# Fitting an antibody to the strands and tail of ThiS

The sulfur carrier protein ThiS from Bacillota poses a mixed chemical problem. Its binding site places nonpolar side chains among charged ones and runs into a flexible glycine tail that offers little but backbone. An antibody Fv must accommodate both kinds of surface at once.

Target sequence: MIVNGKEKKQETPISLTEFLTREGYDGQRVAVEKNGEIIPRAKHPDIQLSDIDTLEIVHFVGGG

Starting Fv: VH: QVQLVQSGAEVKKPGASVKVSCKASGYTFTDYFIHWVRQAPGQGLEWMGWIRTNNGETNYAQKVQGRVTMTADTSTSTAYMDLRSLRSDDTAVYYCARIQFGEPEAVWGQGTTVTVSS VL: DIVMTQTPLSLSVTPGQPASISCKSSQSLEIIRGLYLLYWYLQKPGQPPQLLIYEASKRASGVPDRFSGSGSGTDFTLKISRVEAEDVGIYYCMQMLQTPLTFGQGTKVEIK

Predicted structure:
Amino acid sequence: MIVNGKEKKQETPISLTEFLTREGYDGQRVAVEKNGEIIPRAKHPDIQLSDIDTLEIVHFVGGG
Amino acid sequence: QVQLVQSGAEVKKPGASVKVSCKASGYTFTDYFIHWVRQAPGQGLEWMGWIRTNNGETNYAQKVQGRVTMTADTSTSTAYMDLRSLRSDDTAVYYCARIQFGEPEAVWGQGTTVTVSS
Amino acid sequence: DIVMTQTPLSLSVTPGQPASISCKSSQSLEIIRGLYLLYWYLQKPGQPPQLLIYEASKRASGVPDRFSGSGSGTDFTLKISRVEAEDVGIYYCMQMLQTPLTFGQGTKVEIK
């Protein structure tokens, strides 16, 4: 799996919510792009990640 | 259904304070920020700040910094905006809103009219 | 602070005709490639604002498809393909990229 341009192995499926929590991201203040598609925050628990996925994760201060 | 219900209209004198309440229902209150936005008569929308309801963190617009306090009571799912040292140019309709990045919906309270006059 | 400038400030439209509103930001509203934190609201007379368009081009839940948003960077447009009587009110653009959140001055749309 590629996260912000860096390789990160993910041997078993994980939800996006669990991944963000495990990696110390503030889920209320991140924008996530998976494989070129923006994932709405409400969909984070429903999205499964695998080792072939590419993520871009950005923190921002705006309206939450 | 998601709903924000605000307290009733207020009439105040200059130098007084006002505290507007915003009761949330139909969703998990601690999952979302609450914004406060005001609108003076015949004027546009002015953002006042937000509160992060799960921990009480706030961010205030510079124009009201030092005069405003935003709080949240998680046991009643209610946000509060306390504006002190009122002036005539604080006369406005005050809205609370649930505004969220990535959401196809925004939820606004019905508005609370605050009139500041001598 | 990000300044949001709307043009025109007022529109008078014949029913069934198109309308177009411009919003320009003082800096780019891009957070991730292709994602702009630009929002369009309609405030009907006597009502709170209601969300029409989120993230520059996405229609909010329940918004008719005659409303569309477009643009990128600093230049954004709201279009109404056929204005109806229920569309009267004041239209605001808003940025949510950074605090303070800021609105355009508003564009009043009325039927002539």
């Amino acid at each position: 799996m590629i996260v912000n341009g860096k390789e990160k192995k993910q041997e078993t499926p994980i939800s996006l919510t669990e991944f963000l929590t495990r990696e110390g991201y503030d889920g209320q203040r991140v924008a996530v792009e998976k494989n070129g598609e923006i994932i709405p925050r409400a969909k984070h628990p429903d999205i499964q990640l695998s080792d072939i996925d590419t993520l871009e994760i950005v923190h921002f201060v705006g309206g939450g | 259904q998601v709903q924000l219900v605000q307290s009733g209209a207020e009439v105040k004198k200059p130098g007084a304070s006002v505290k507007v309440s915003c009761k949330a229902s139909g969703y998990t209150f601690t999952d979302y920020f609450i914004h406060w936005v005001r609108q003076a008569p015949g004027q546009g929308l002015e953002w006042m700040g937000w509160i992060r309801t799960n921990n009480g963190e706030t961010n205030y617009a510079q124009k009201v910094q030092g005069r405003v306090t935003m709080t949240a009571d998680t046991s009643t799912s209610t946000a509060y905006m306390d504006l002190r040292s009122l002036r005539s140019d604080d006369t406005a309709v005050y809205y609370c809103a649930r505004i969220q990045f990535g959401e196809p919906e925004a939820v606004w309270g019905q508005g609370t009219t605050v009139t500041v006059s001598s | 602070d990000i300044v949001m400038t709307q043009t025109p400030l007022s529109l008078s439209v014949t029913p069934g005709q198109p309308a177009s509103i411009s919003c320009k930001s003082s800096q780019s509203l891009e957070i991730i490639r292709g994602l702009y934190l630009l929002y369009w609201y309609l405030q009907k007379p006597g009502q709170p604002p209601q969300l029409l368009i989120y993230e520059a081009s996405k229609r909010a839940s329940g918004v008719p498809d005659r409303f569309s948003g477009s643009g990128s960077g600093t230049d954004f447009t709201l279009k109404i393909s056929r204005v109806e009587a229920e569309d009267v009110g004041i239209y605001y653009c808003m940025q949510m990229l950074q605090t303070p959140l800021t609105f355009g001055q508003g564009t009043k749309v009325e039927i002539k």

All structures and effects described here are model predictions, untested by experiment. Numbering is sequential along each chain and follows no antibody scheme. Binder residues are marked VH or VL, and unmarked residues belong to ThiS. Each mutant is compared with the parent, the best design so far.

## The light-chain loops and their neighbours

In complex with ThiS, the CDR-L3 mutant VL p.Met96Phe is predicted to be affinity-neutral. Methionine lies against Gly63 in the tail, and the ring reaches Gly62 as well. However, VH Trp50 loses its hydrogen bond to the Gly62 backbone, which may offset the added packing. The parent is retained.

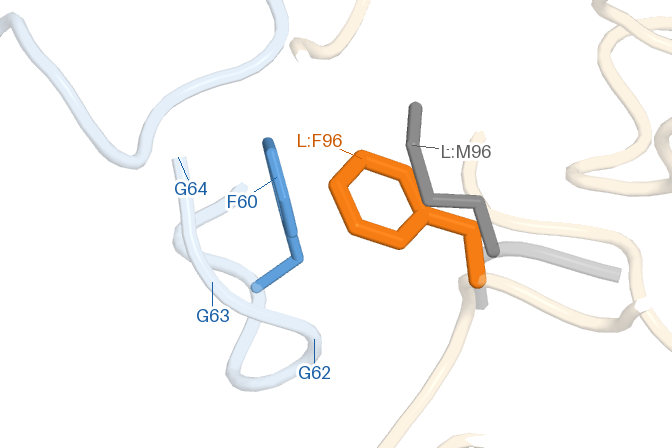
VL p.Met96Phe is shown with the old side chain in gray, the new one in orange, and target Phe60, Gly62, Gly63 and Gly64 in blue. In every panel, a dashed line is a polar contact in that particular model; the text goes by what most predictions agree on, which may be fewer bonds.

After VL p.Ile31Leu/p.Ile32Phe in CDR-L1, predicted binding improves, and this mutant becomes the parent. VL Leu31 keeps contact with Phe60 but releases Val58. VL Phe32 preserves the isoleucine's contacts with Ala31, Glu33 and Val58 and adds Val32, Ile38 and Glu56. Broader coverage of the target's strands may help, although this comparison cannot separate the two substitutions.

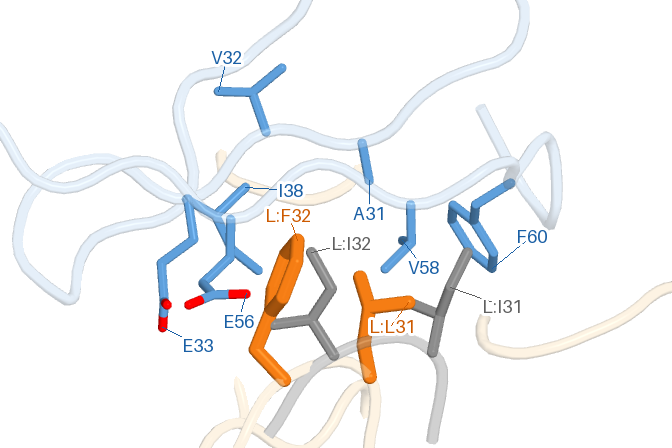
VL p.Ile31Leu/p.Ile32Phe is shown with target Ala31, Val32, Glu33, Ile38, Glu56, Val58 and Phe60.

The combination VH p.Gly102Leu/VL p.Leu35Gly, in CDR-H3 and CDR-L1, is expected to lower affinity and is discarded. Where VH Gly102 only grazes Ile38 and Pro40, leucine rests on Ala31 and Ile38. Meanwhile, removing the VL Leu35 side chain gives up packing against Glu33 and Ile38, and VH His35 loses its hydrogen bond to Gly63. Either substitution could be responsible, since exchanging glycine alters a loop's freedom as well as its bulk.

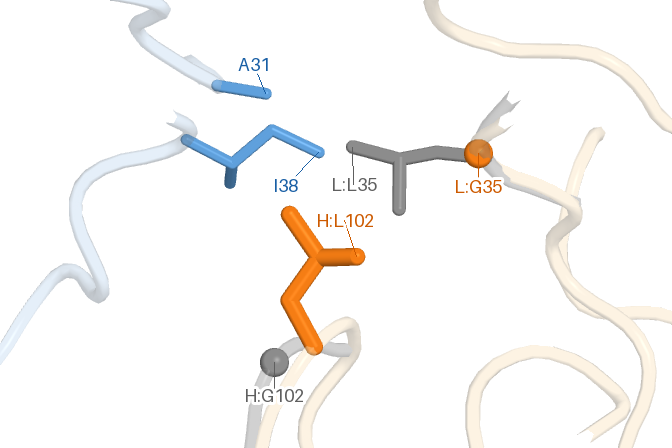
VH p.Gly102Leu/VL p.Leu35Gly is shown near target Ala31 and Ile38, with the parent superimposed on the new pose.

## The rim

The CDR-H1 substitution VH p.Asp31Thr is modelled as an affinity-neutral change, so the parent stands. Both side chains merely brush Ala42 in a target helix, suggesting that the negative charge contributes little here.

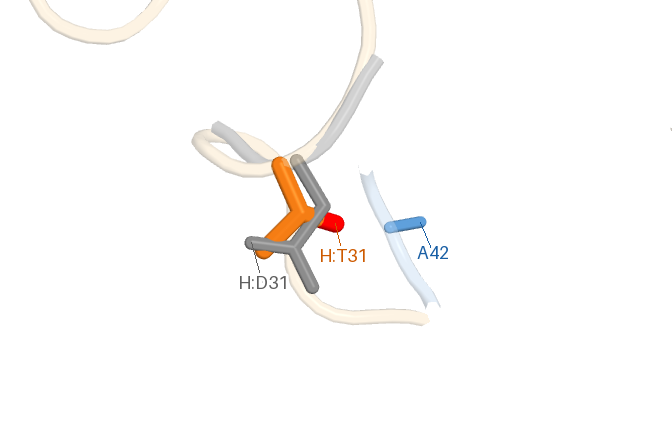
VH p.Asp31Thr is shown beside target Ala42.

After VL p.Lys58Arg in CDR-L2, computed binding is essentially unchanged, and lysine stays. Lysine makes only marginal contact with Glu37, and arginine finds no lasting partner. The opposite charges probably meet too loosely for the choice of cation to matter.

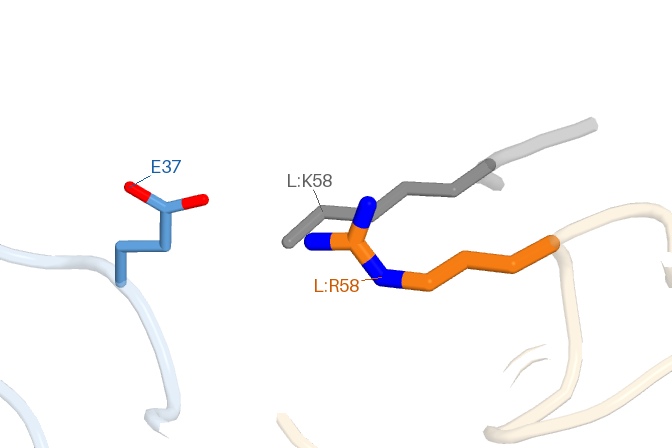
VL p.Lys58Arg is shown beside target Glu37.

## The strand face and the glycine tail

VL p.Phe32Ile/p.Met96Leu is expected to weaken binding and is not kept. VL Ile32 touches only Glu33 and Val58, surrendering the ring's contacts with Ala31, Val32, Ile38 and Glu56. VL Leu96 preserves both the packing and the backbone hydrogen bond that methionine makes with Gly63 in this parent. The contacts point toward VL position 32, but the paired change leaves that an inference.

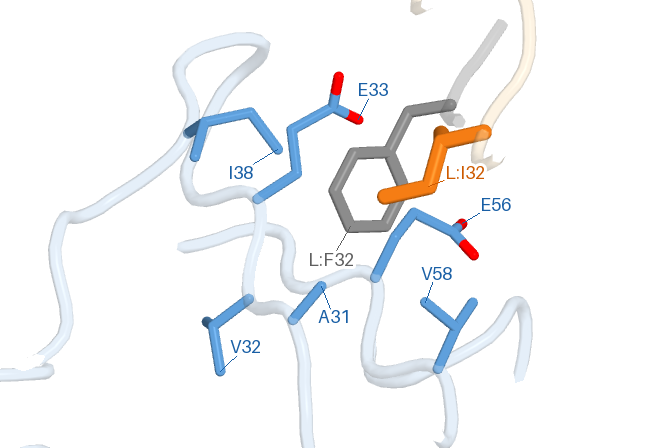
VL p.Phe32Ile is shown with target Ala31, Val32, Glu33, Ile38, Glu56 and Val58.

VH p.His35Phe, in CDR-H1, is predicted to be a strongly affinity-reducing change and is rejected. Histidine sits against Gly63 and hydrogen-bonds to its backbone, whereas the mutant cannot be placed reliably on the target. Phenylalanine is larger and lacks the ring nitrogens, so it plausibly crowds the tail while depriving it of a polar partner.

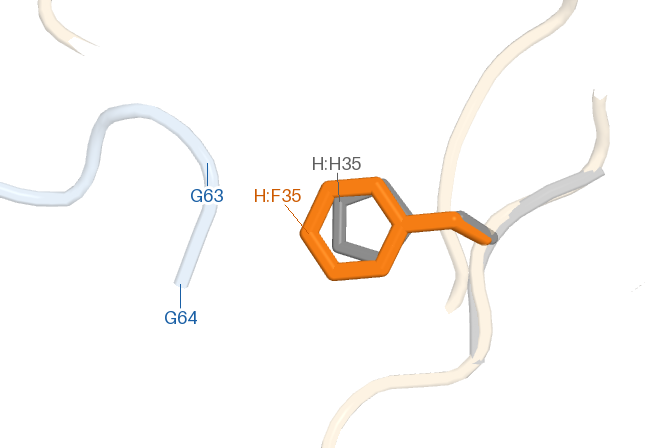
VH p.His35Phe is superimposed on the parent's pose beside target Gly63 and Gly64.

After VL p.Phe32Leu, predicted binding is about the same, and phenylalanine remains. Of the ring's broad footprint on the strands, leucine retains only Val58. The contacts do not explain this tolerance, which cautions against treating the aromatic ring as essential.

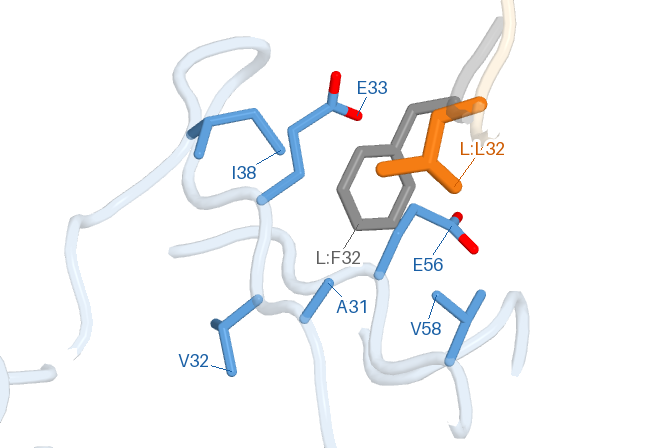
VL p.Phe32Leu is shown with target Ala31, Val32, Glu33, Ile38, Glu56 and Val58.

VL p.Met96Tyr is expected to lower affinity, so methionine is kept. Methionine engages only Gly63, while tyrosine also meets Phe60 and hydrogen-bonds to the backbones of Gly63 and Gly64. Elsewhere, VH Phe33 and VH Trp50 lose Val61, and VH Phe101 loses Arg41. Because phenylalanine is tolerated here in the starting design, accommodating the hydroxyl may cost more than its bonds return.

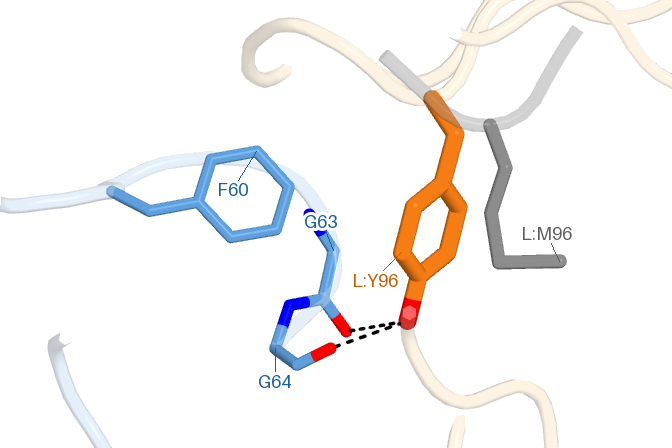
VL p.Met96Tyr is shown with target Phe60, Gly63 and Gly64.

The CDR-H3 substitution VH p.Phe101Asn is computed to be affinity-reducing and is dropped. The parent's ring lies among Ala31, Ile38, Arg41, Phe60 and Gly64, bridging the body of ThiS and its tail. The mutant yields no dependable bound structure. A short, polar amide is probably a poor match for this largely nonpolar patch.

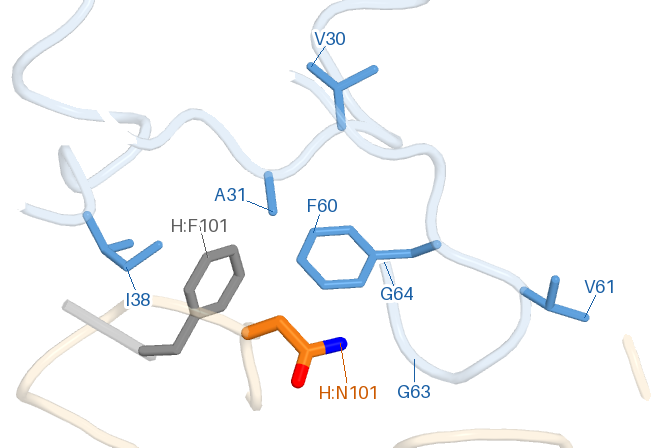
VH p.Phe101Asn is shown among target residues including Ala31, Ile38, Phe60 and Gly64.

After VH p.Phe33Asn in CDR-H1, modelled binding improves, and the mutant becomes the parent. Phenylalanine presses against Val61 and Gly64, whereas asparagine scarcely reaches Gly64. New contacts form between VH Trp50 and Gly63 and between VL Thr99 and Gly62. The smaller residue may let the tail settle against its neighbours, since its own contacts do not account for the gain.

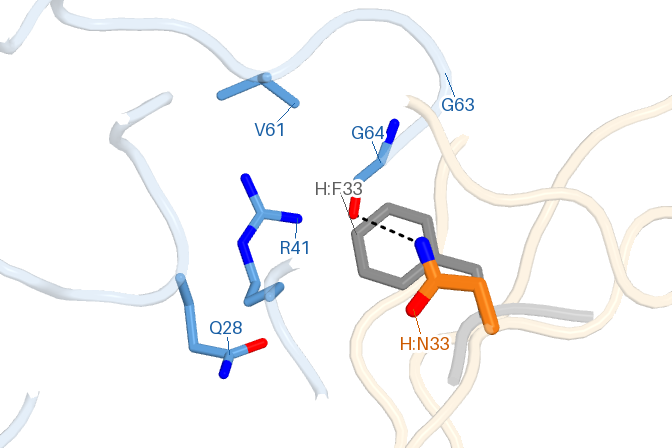
VH p.Phe33Asn is shown with target Gln28, Arg41, Val61, Gly63 and Gly64.

VL p.Met96Leu alone is expected to leave affinity intact and is not adopted. Both residues contact Gly63 and form a backbone-to-backbone hydrogen bond with it, which requires no particular side chain. Although the parent now differs, this supports tracing the earlier loss with VL p.Phe32Ile/p.Met96Leu to the isoleucine.

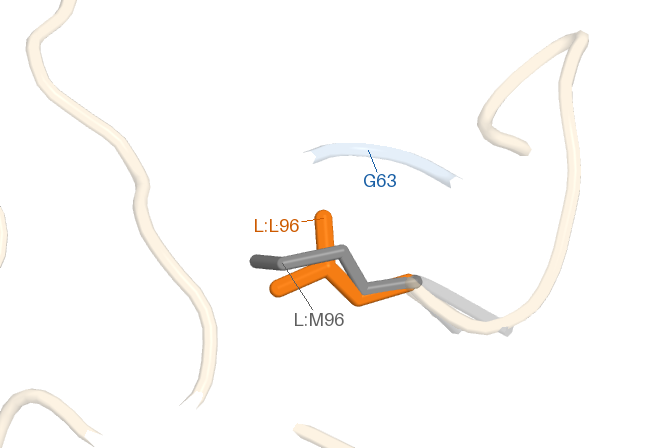
VL p.Met96Leu is shown beside target Gly63.

## Around target Val58 and Phe60

The double mutant VH p.Asn33Ser/VL p.Phe32Asn is predicted to be strongly affinity-reducing and is discarded. In the parent, VH Asn33 only skims Gly64, while VL Phe32 covers the strand surface around Val58. No trustworthy pose emerges for the mutant. Loss of nonpolar cover is a reasonable explanation, but the serine may contribute too.

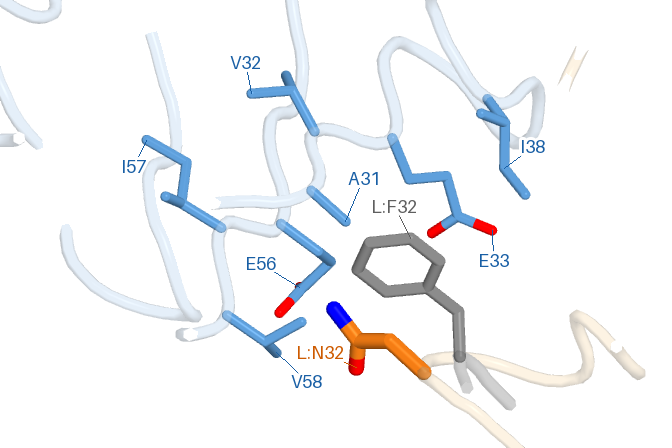
VL p.Phe32Asn is superimposed on the parent's pose near target residues including Ala31, Glu33, Ile38 and Val58.

After VL p.Leu31Asp, predicted binding falls sharply, and the parent is retained. Leucine leans on Phe60, while the mutant's placement is unresolved. A carboxylate here would probably have to shed water beside a nonpolar ring without gaining a compensating partner.

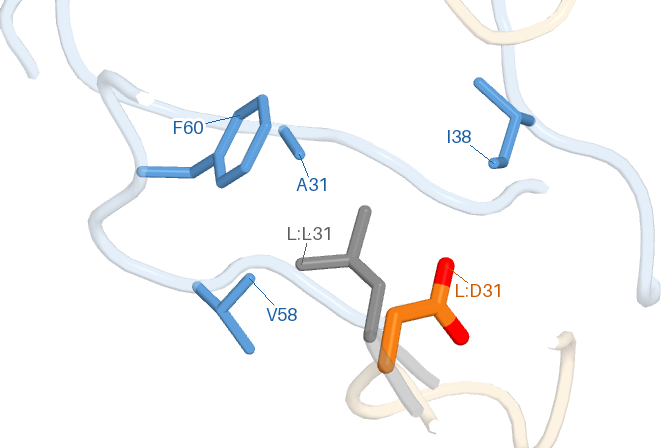
VL p.Leu31Asp is superimposed on the parent's pose near target Ala31, Ile38, Val58 and Phe60.

VH p.Phe101Leu is expected to raise affinity and is carried forward. Leucine keeps the contacts with Ala31, Ile38 and Phe60 while relinquishing Arg41 and Gly64. Taken with the asparagine result, this suggests that the patch needs a hydrophobic side chain and accommodates a compact one more comfortably than a ring.

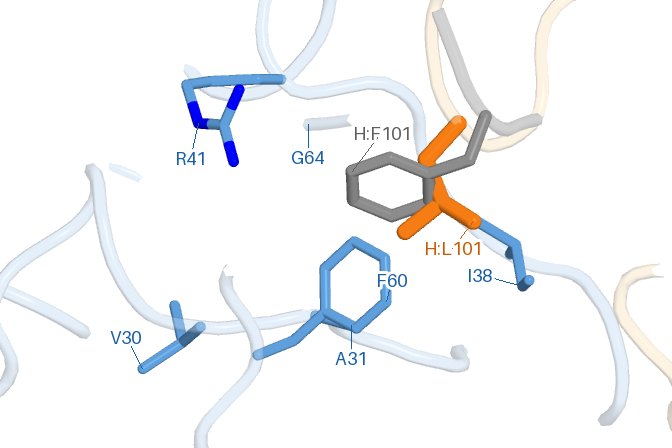
VH p.Phe101Leu is shown with target Val30, Ala31, Ile38, Arg41, Phe60 and Gly64.

## The assembled interface

The best design combines VH p.Phe33Asn/p.Phe101Leu with VL p.Ile31Leu/p.Ile32Phe. Its interface is modelled with confidence, and its predicted binding is far better than that of the starting Fv.

Final Fv: VH: QVQLVQSGAEVKKPGASVKVSCKASGYTFTDYNIHWVRQAPGQGLEWMGWIRTNNGETNYAQKVQGRVTMTADTSTSTAYMDLRSLRSDDTAVYYCARIQLGEPEAVWGQGTTVTVSS VL: DIVMTQTPLSLSVTPGQPASISCKSSQSLELFRGLYLLYWYLQKPGQPPQLLIYEASKRASGVPDRFSGSGSGTDFTLKISRVEAEDVGIYYCMQMLQTPLTFGQGTKVEIK

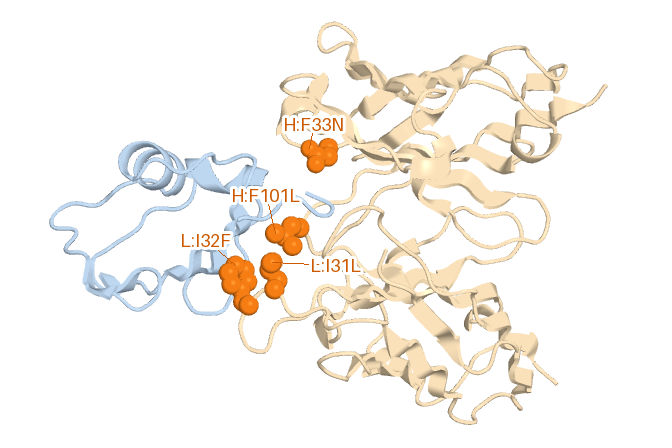
The final complex is shown with ThiS in pale blue, the Fv in pale orange, and side chains that differ from the start as orange spheres.

The predictions favor a binder that covers Ala31, Ile38, Val58 and Phe60 with nonpolar side chains: leucine at VH 101 and VL 31, and phenylalanine or leucine at VL 32. Along the tail, they favor VH His35 as a backbone hydrogen-bond partner, asparagine over phenylalanine at VH 33, and methionine or leucine at VL 96. VH Trp50 and VH Gln100 also bond to the tail backbone, and VH Glu57 pairs with Arg29, though no mutant tests these roles.

The predictions argue against polar or charged residues on the hydrophobic patch, phenylalanine at VH 35, and tyrosine at VL 96. They favor well-fitted nonpolar packing on the body of ThiS, together with room and well-placed hydrogen bonds for its tail.